Shaping a minibinder against a DUF2875 family protein

A cysteine sits among leucines and valines on a helix of the target, a DUF2875 family protein from Burkholderiales, close to a strand with an available backbone edge. The binder has 66 residues, forming a short strand and three helices. All structures and outcomes here are computed rather than measured, and real binding may differ.

Target sequence, possibly one domain of the protein: MRWTNWQIEEFDEAPLLGYLHRPVTVKLTDSEGKPMRRAEQAQALQEGWKQAMATLPDGAKPTRVFYDTSSDRAWAIPLSQALHGNAEGIDLSEVKEGYDIGRRIGNTGVSSALVQVCLATIGSYRAGGASATVNLMDNGTASIVMVSPPNDASKAANLKHRGPDPLKYRSAG

Starting binder: SEEYIRLNSESLVDMIVKYSDDLELVLERLEEILEAYESSDTDEEGIHILKKAIKRLKKIIKKRRS

Predicted structure:
Amino acid sequence: MRWTNWQIEEFDEAPLLGYLHRPVTVKLTDSEGKPMRRAEQAQALQEGWKQAMATLPDGAKPTRVFYDTSSDRAWAIPLSQALHGNAEGIDLSEVKEGYDIGRRIGNTGVSSALVQVCLATIGSYRAGGASATVNLMDNGTASIVMVSPPNDASKAANLKHRGPDPLKYRSAG
Amino acid sequence: SEEYIRLNSESLVDMIVKYSDDLELVLERLEEILEAYESSDTDEEGIHILKKAIKRLKKIIKKRRS
């Protein structure tokens, strides 16, 4: 079965907001399942960060990080140490670079990460540059995911398709 | 084997719906962020993108409640 030209054209009219890159998983526990010391966790996060940056196009680097310390207030320490070791890296204390999305009553796990991806997408689209999300998982791992913006030509194409009724661009949606 | 996923307002919401265990909390958080964006009057494109995502998520939540 082949996609018809109508199905292909309709799908291609969805506004491109950005790219979600392959996640990098970082183990924060040793082979016995015990938590690593914070310096070892920072080293593991720094290595994972380099792997996540490698998912971005040539030379691109994130300029902002979304994360959530609701489940562990001290979580920011190894994350900050991992980022501080990079001279061109992100400083979590800077208002425009570190975004702790705060606490959520009830559920901070996967739902928090998805909110972060939405914010990272909007942030990269608005301000350019890539965005990172970093999430501590209950299974002793962290997940690092990069989001990059579309280029200026793709943004211009989005404006061309918005018209007076933006819902008309998404009739199949 | 894809190196990336193309994101649009539908795929962002579809990820939320597929992986979230509490859609109403995600919606509440996104609405709080939208209010902050609108109060700052800083970015019409970002506001538009967020509004479309919220509208789609609301429709899905309403459909599931019925």
């Amino acid at each position: 079965m082949r996609w018809t030209n109508w199905q292909i054209e309709e799908f291609d009219e969805a506004p491109l907001l950005g790219y979600l890159h392959r996640p990098v998983t970082v183990k924060l526990t040793d082979s016995e399942g015990k938590p690593m010391r914070r310096a070892e966790q920072a080293q593991a996060l720094q290595e994972g960060w380099k792997q996540a940056m490698a998912t971005l196009p040539d030379g691109a680097k994130p300029t902002r990080v979304f994360y959530d310390t609701s489940s562990d207030r001290a979580w920011a320490i190894p994350l900050s140490q991992a980022l501080h070791g990079n001279a061109e890296g992100i400083d979590l204390s800077e208002v425009k670079e570190g975004y702790d999305i705060g606490r959520r009553i009830g559920n901070t796990g996967v739902s928090s990460a998805l909110v972060q991806v939405c914010l990272a997408t909007i942030g990269s689209y608005r301000a350019g540059g890539a965005s990172a999300t970093v999430n501590l998982m209950d299974n002793g791992t962290a997940s690092i995911v990069m989001v990059s913006p579309p280029n200026d030509a793709s943004k211009a194409a989005n404006l061309k398709h918005r018209g007076p009724d933006p819902l008309k661009y998404r009739s199949a949606g | 084997s894809e190196e990336y996923i193309r994101l649009n307002s539908e795929s962002l919401v579809d990820m939320i719906v597929k992986y979230s265990d509490d859609l109403e909390l995600v919606l509440e958080r996104l609405e709080e962020i939208l209010e902050a964006y609108e109060s700052s009057d800083t970015d019409e494109e970002g506001i538009h993108i967020l509004k479309k995502a919220i509208k789609r998520l609301k429709k899905i939540i309403k459909k599931r409640r019925s």

Each variant is compared with the baseline, the best design so far. Substitutions always refer to the binder.

Are I16W and L25Q a help, a hindrance or neither? Neither, really, in the prediction. Binder Ile16 rests against target Cys118, while Leu25 only grazes target Asn107. The variant cannot be placed reliably, so the fit of the larger tryptophan is unknown. The starting design remains the baseline.

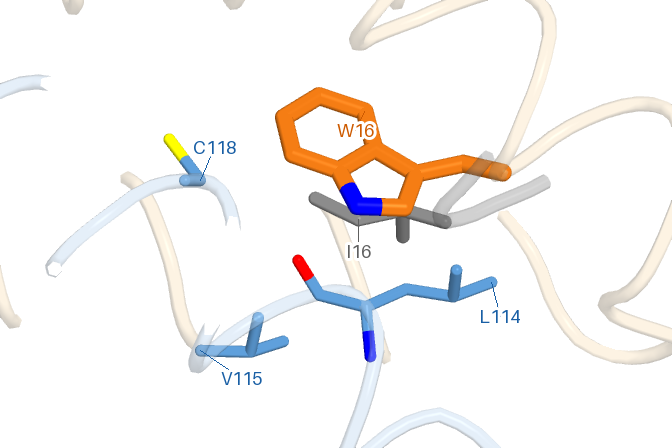
I16W beside target Leu114, Val115 and Cys118, with the old side chain gray, the new one orange and target residues blue. Throughout, dashed lines are the polar contacts of just the one model drawn; some don't hold up in repeat predictions, and the text doesn't count them.

Does the L25F, R29M variant outperform the baseline? No, it is predicted to underperform. Binder Leu25 skims target Asn107, and Arg29, in the same helix, skims target Ile101, Arg104 and Val115. No dependable pose emerges, and such faint contacts do not explain the loss.

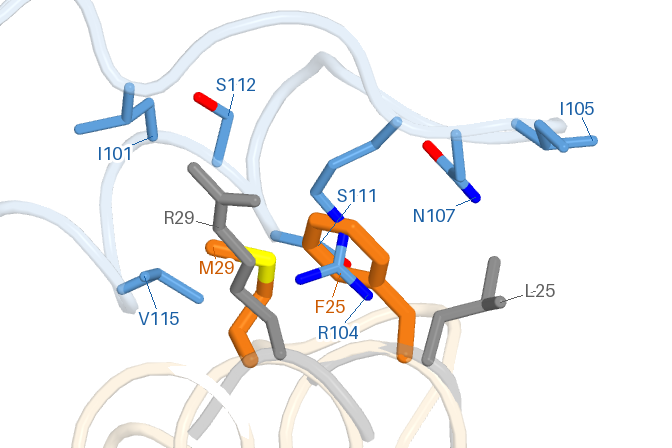
R29M and L25F, laid onto the earlier pose, near target Ile101, Arg104, Asn107 and Val115.

What is the verdict on D21L with D22N? Unfavourable, with weaker predicted binding. In a binder loop, Asp21 hydrogen-bonds to target Ser111 and Asp22 brushes it. A leucine side chain cannot make that bond, which may matter, though the variant's placement is uncertain.

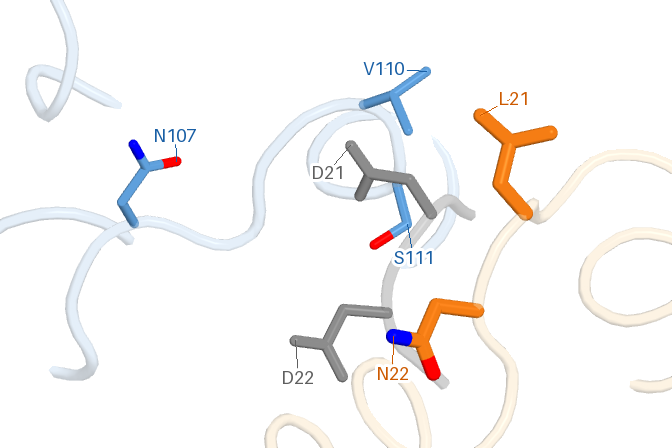
D21L and D22N near target Asn107, Val110 and Ser111.

Which way do R6W, L12R and D21N shift affinity? Downward, the model predicts. Binder Arg6 lies against target Leu16 and Tyr19, Leu12 against target Cys118 and Thr121, and Asp21 bonds to target Ser111. There is no trustworthy new pose, but burying a charge at position 12 could be costly.

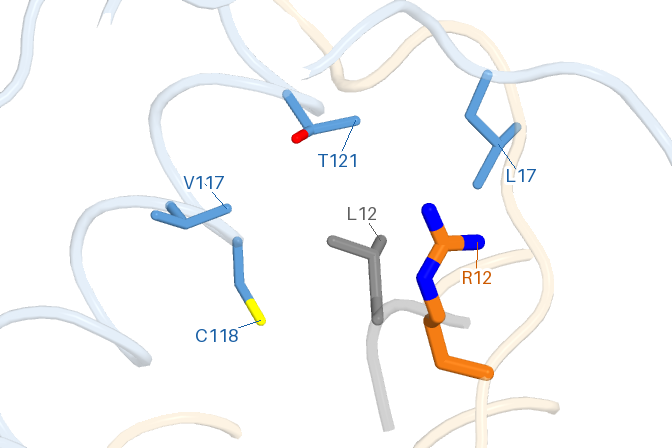
L12R, laid onto the earlier pose, near target Val117, Cys118 and Thr121.

Do E3K, M15V and H48L enhance binding? No, they reduce predicted binding. Binder Glu3 pairs its backbone with target Arg22, Met15 just reaches target Leu20 and Leu114, and His48 leans on target Arg162 and Pro166. With the variant's position unresolved, the cause is unclear.

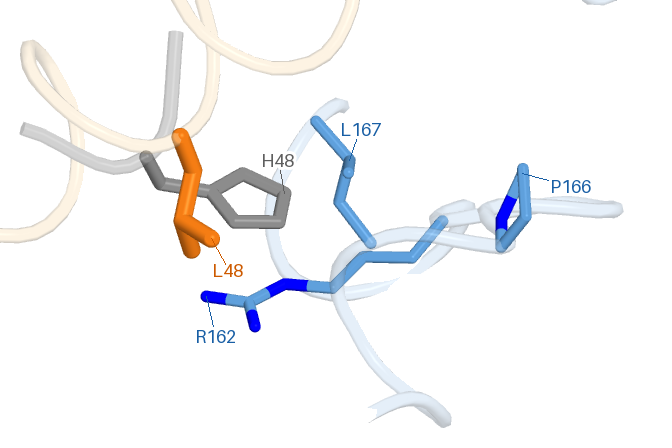
H48L near target Arg162, Pro166 and Leu167.

Is binding enhanced by R6L, E10L and Y37F? No, it is expected to diminish. Binder Arg6 covers target Leu16 and Tyr19, Glu10 has no lasting partner, and Tyr37 grazes target Leu119 and Ile122. All three become less polar, yet no reliable complex results.

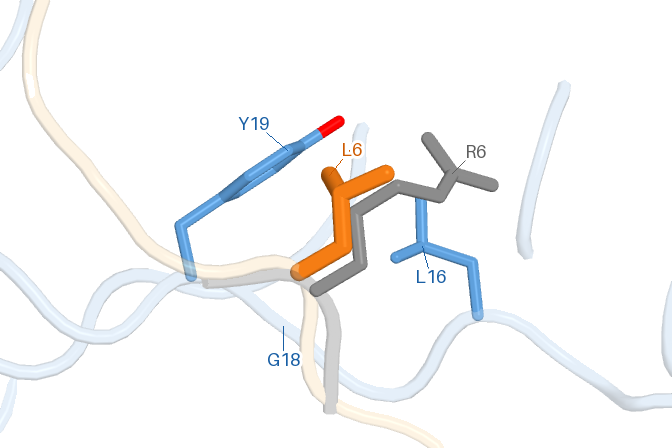
R6L near target Leu16, Gly18 and Tyr19.

Do R29V and R56H help or hinder? They hinder, by prediction. Binder Arg29 lightly meets target Ile101, Arg104 and Val115, while Arg56 in the third helix has no regular contact. Both lose reach and charge, but the uncertain pose leaves the loss unexplained.

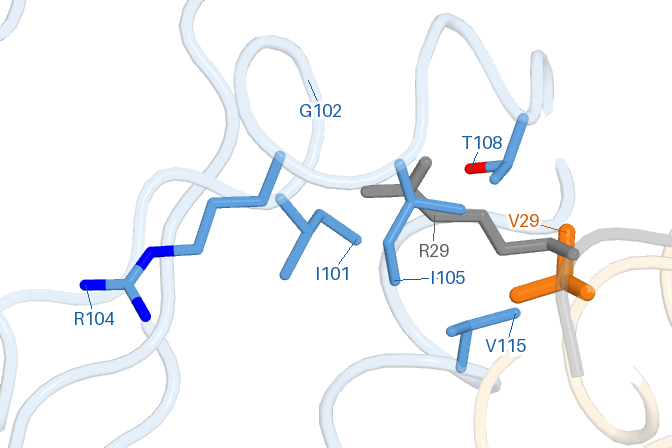
R29V near target Ile101, Arg104 and Val115.

Does the R6F, K52Y variant beat the baseline? No, its computed binding is weaker. Binder Arg6 gives way to a ring beside target Leu16 and Tyr19, as does Lys52 near target Pro15 and Pro166. The model finds no secure placement. Every hydrophobic replacement of Arg6 has lost, though always alongside other substitutions.

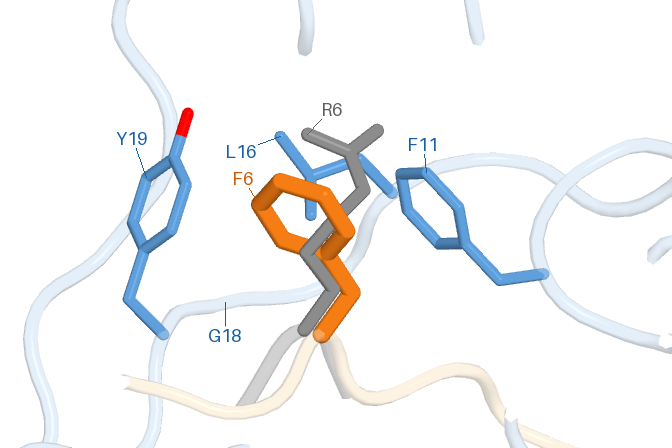
R6F near target Leu16, Gly18 and Tyr19.

How do S9V and E10K fare? Very favourably: predicted binding improves greatly. In the binder's first helix, Ser9 only brushes target Leu17, whereas Val9 nestles against target Glu13 and forms a backbone hydrogen bond with it. Lys10 grazes Glu13, where Glu10 had no stable contact. Binder Asn8 gains a bond to the backbone of target Ala14, and binder Arg56 a salt bridge to Glu13. Reversing a negative charge plausibly suits this acidic stretch, though neither substitution is tested alone. The variant becomes the baseline.

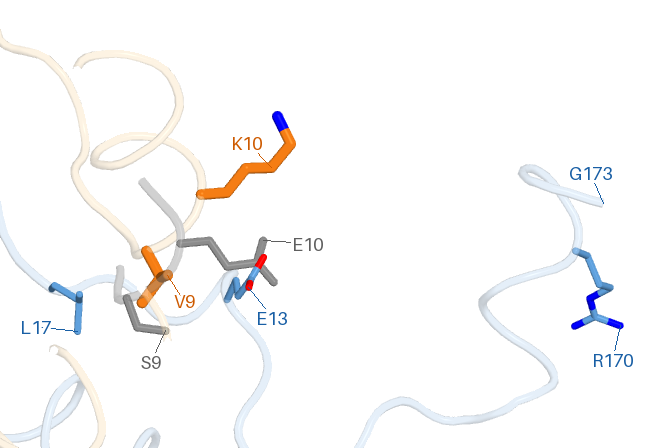
S9V and E10K near target Glu13 and Leu17.

In which direction do D22S, R29E and K52R move affinity? Predicted affinity drops. Binder position 22 still skims target Ser111, and Arg52 gains a salt bridge to target Asp12. Glu29 lies against target Thr108 and Val115 but loses the arginine's bond to the backbone of target Asn107. Binder Asn8 and Val9 also shift their backbone-directed bonds one target residue along, perhaps a poorer fit.

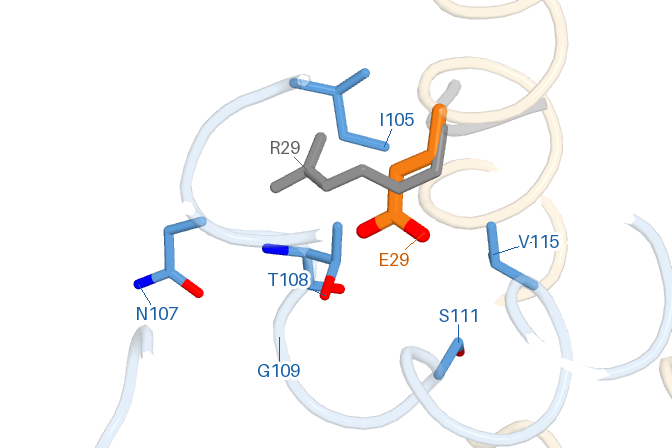
R29E near target Asn107, Thr108 and Val115.

Do I5Y and L12S strengthen binding? No, they sharply reduce it in the model. Binder Ile5 pairs with and leans on target Leu20, and Leu12 covers target Cys118 and Thr121. No credible pose remains. Like arginine earlier, serine puts a polar group where a hydrophobic one seems preferred.

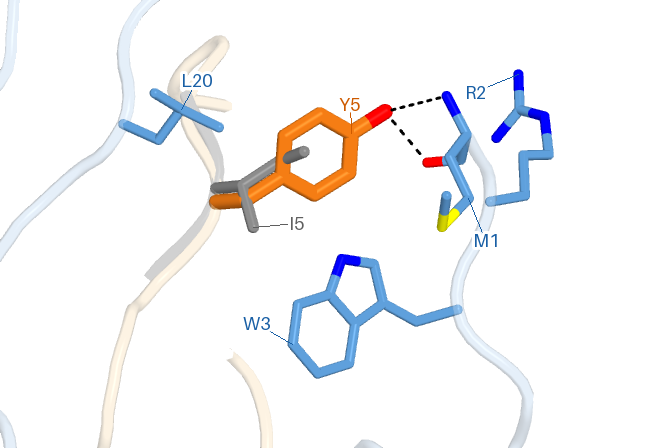
I5Y near target Trp3 and Leu20.

Is binding improved by L7V, V9R and K52I? No, it is predicted to fall steeply. Binder Leu7 bonds to the backbone of target Leu17 and Gly18 and fits against target Tyr19, Leu20 and Thr121, a space valine may underfill. Binder Val9 and, faintly, Lys52 meet target Glu13. The new arrangement is too uncertain to apportion blame.

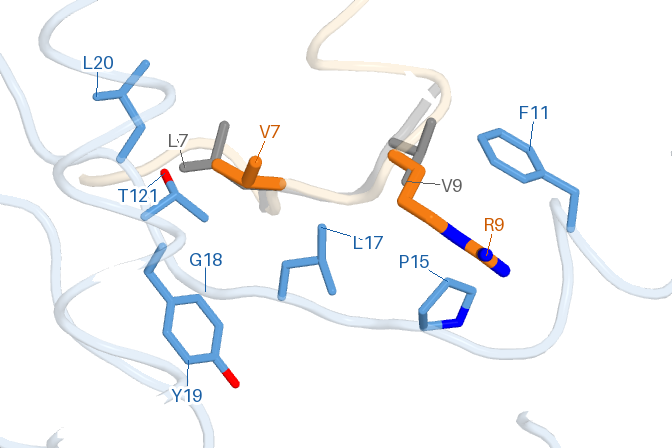
L7V and V9R near target Leu17, Gly18, Leu20 and Thr121.

Are E3K, Y37W and G46A a help or a hindrance? A help, the model predicts. Binder Lys3 keeps the backbone bond to target Arg22. Trp37 settles onto target Leu119 and Ile122, where tyrosine made only glancing contacts, and Ala46 presses on target Arg126, which glycine scarcely reached. Fuller packing may outweigh the contacts lost between binder Leu12 and target Cys118, and binder Glu45 and target Tyr125. All three join the baseline.

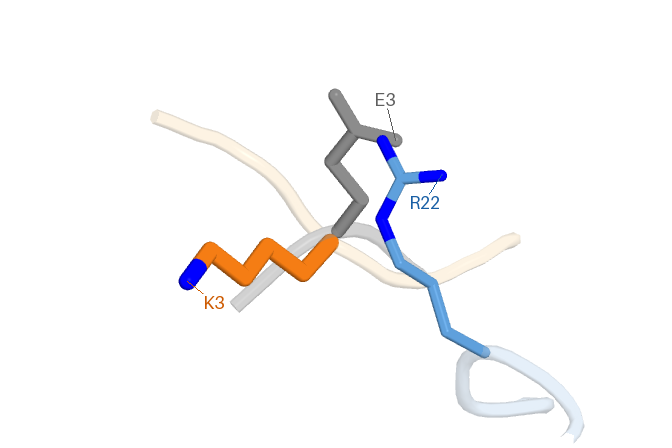
E3K beside target Arg22.

Does the K10H, K52L variant outperform the baseline? No, it is expected to bind less well. Binder His10 makes more contact than lysine, meeting target Glu10, Phe11 and Ala14. However, Leu52 forfeits the salt bridge that Lys52 now makes with target Asp12, and binder Asn8 loses its bond to target Ala14. Removing positive charges beside an acidic helix probably hurts.

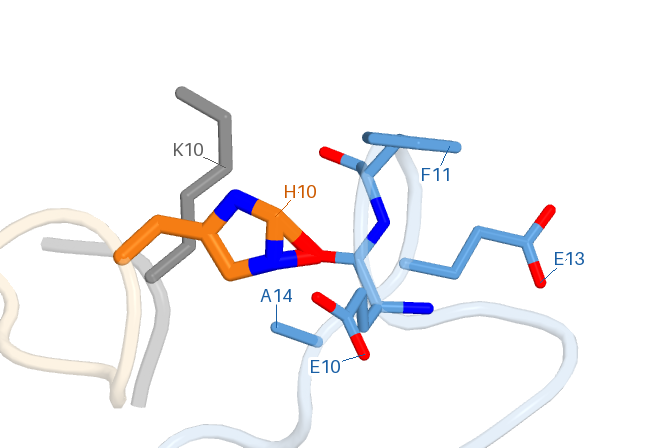
K10H near target Glu10, Phe11, Glu13 and Ala14.

What is the verdict on V9R, K55F and K59Y? Strongly unfavourable for predicted binding. Binder Lys55 and Lys59 both form salt bridges with target Glu9, which aromatic rings cannot replace, and Val9 sits against target Glu13. The variant has no settled pose. Both variants carrying V9R fall far, so arginine may also fit poorly.

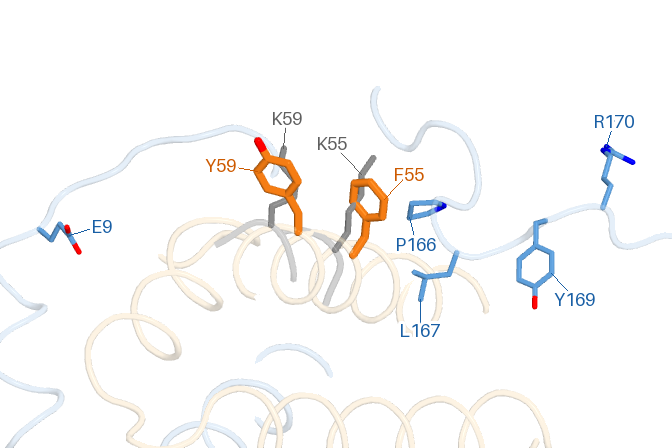
K55F and K59Y near target Glu9, Pro166 and Tyr169.

Which way do I5T and D22S shift affinity? Upward, by prediction. Binder Thr5 keeps the backbone bond to target Leu20 but gives up isoleucine's packing; being branched, it still suits a strand. Ser22 brushes target Ser111, where Asp22 had no consistent contact. Binder Leu12 regains target Cys118 and binder Val26 meets Ser111, while Arg29 lets go of target Asn107. These mixed changes do not clearly explain the gain. Both substitutions are carried forward.

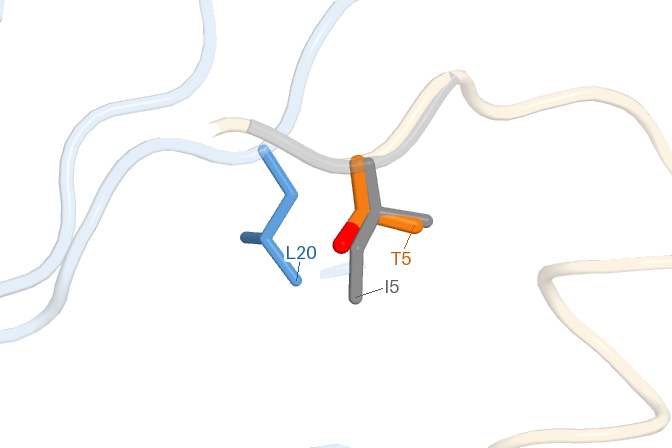
I5T beside target Leu20.

Do R29E and E44P enhance binding? No, they greatly reduce modelled binding. Binder Arg29 now bonds to the backbone of target Ile101 and lies along target Ile105 and Val115. Glu29 keeps Val115 but turns to target Asn107. Binder position 44 has no steady partner either way, although proline could disturb its helix.

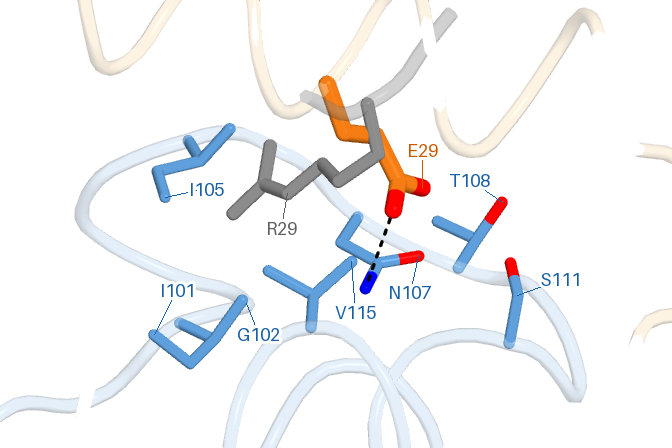
R29E near target Ile101, Ile105, Asn107 and Val115.

Is binding enhanced by M15I with R29E? No, it is predicted to be much diminished. Binder Met15 rests on target Leu20 and Leu114, which isoleucine hardly reaches. Glu29 again loses target Ile101, and binder Val9 separates from target Glu13. Every R29E variant loses, suggesting that arginine's length and ability to donate hydrogen bonds matter.

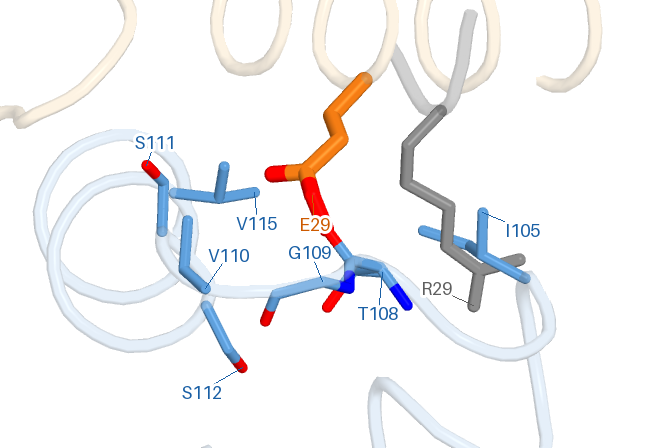
R29E near target Ile105, Thr108 and Val115.

Do L30D, E45I and L50M help or hinder? They are a large predicted hindrance. Binder Leu30 sits on target Val115, Glu45 forms a salt bridge with target Arg162, and Leu50 meets target Ile122. No firm pose results. Putting a charge against valine and removing an ion pair are both plausible costs.

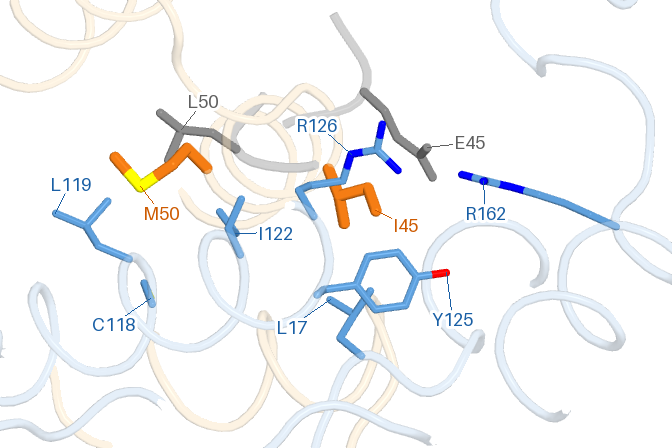
E45I and L50M, laid onto the earlier pose, near target Ile122, Arg126 and Arg162.

The best design carries E3K, I5T, S9V, E10K, D22S, Y37W and G46A. It has a confidently modelled interface and is predicted to bind far better than the start.

Final binder: SEKYTRLNVKSLVDMIVKYSDSLELVLERLEEILEAWESSDTDEEAIHILKKAIKRLKKIIKKRRS

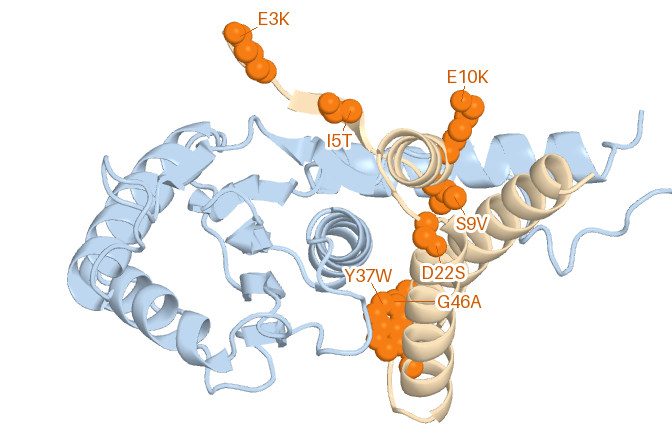
The final complex, with the target pale blue, the binder pale orange and side chains that differ from the start as orange spheres.

The predictions favor a binder strand, positions 3 to 7, that pairs with the target backbone between Leu17 and Arg22, with Leu7 filling the space beside target Thr121. They favor hydrophobic side chains at binder positions 12, 15, 16, 30, 33, 37, 49 and 50, covering the target helix around Leu114, Val115, Cys118, Leu119 and Ile122.

Around that core, they favor complementary charge: binder Lys52, Lys55, Arg56 and Lys59 facing target Glu9, Asp12 and Glu13, and binder Asp43 and Glu45 facing target Arg126 and Arg162. A compact valine suits binder position 9, and arginine at 29 reaches the target's Ile101 loop. Since substitutions always come in groups, individual roles remain inferences, but the predictions argue against polar residues at binder positions 12 and 30, arginine at 9, glutamate at 29, and trading salt bridges for hydrophobic side chains.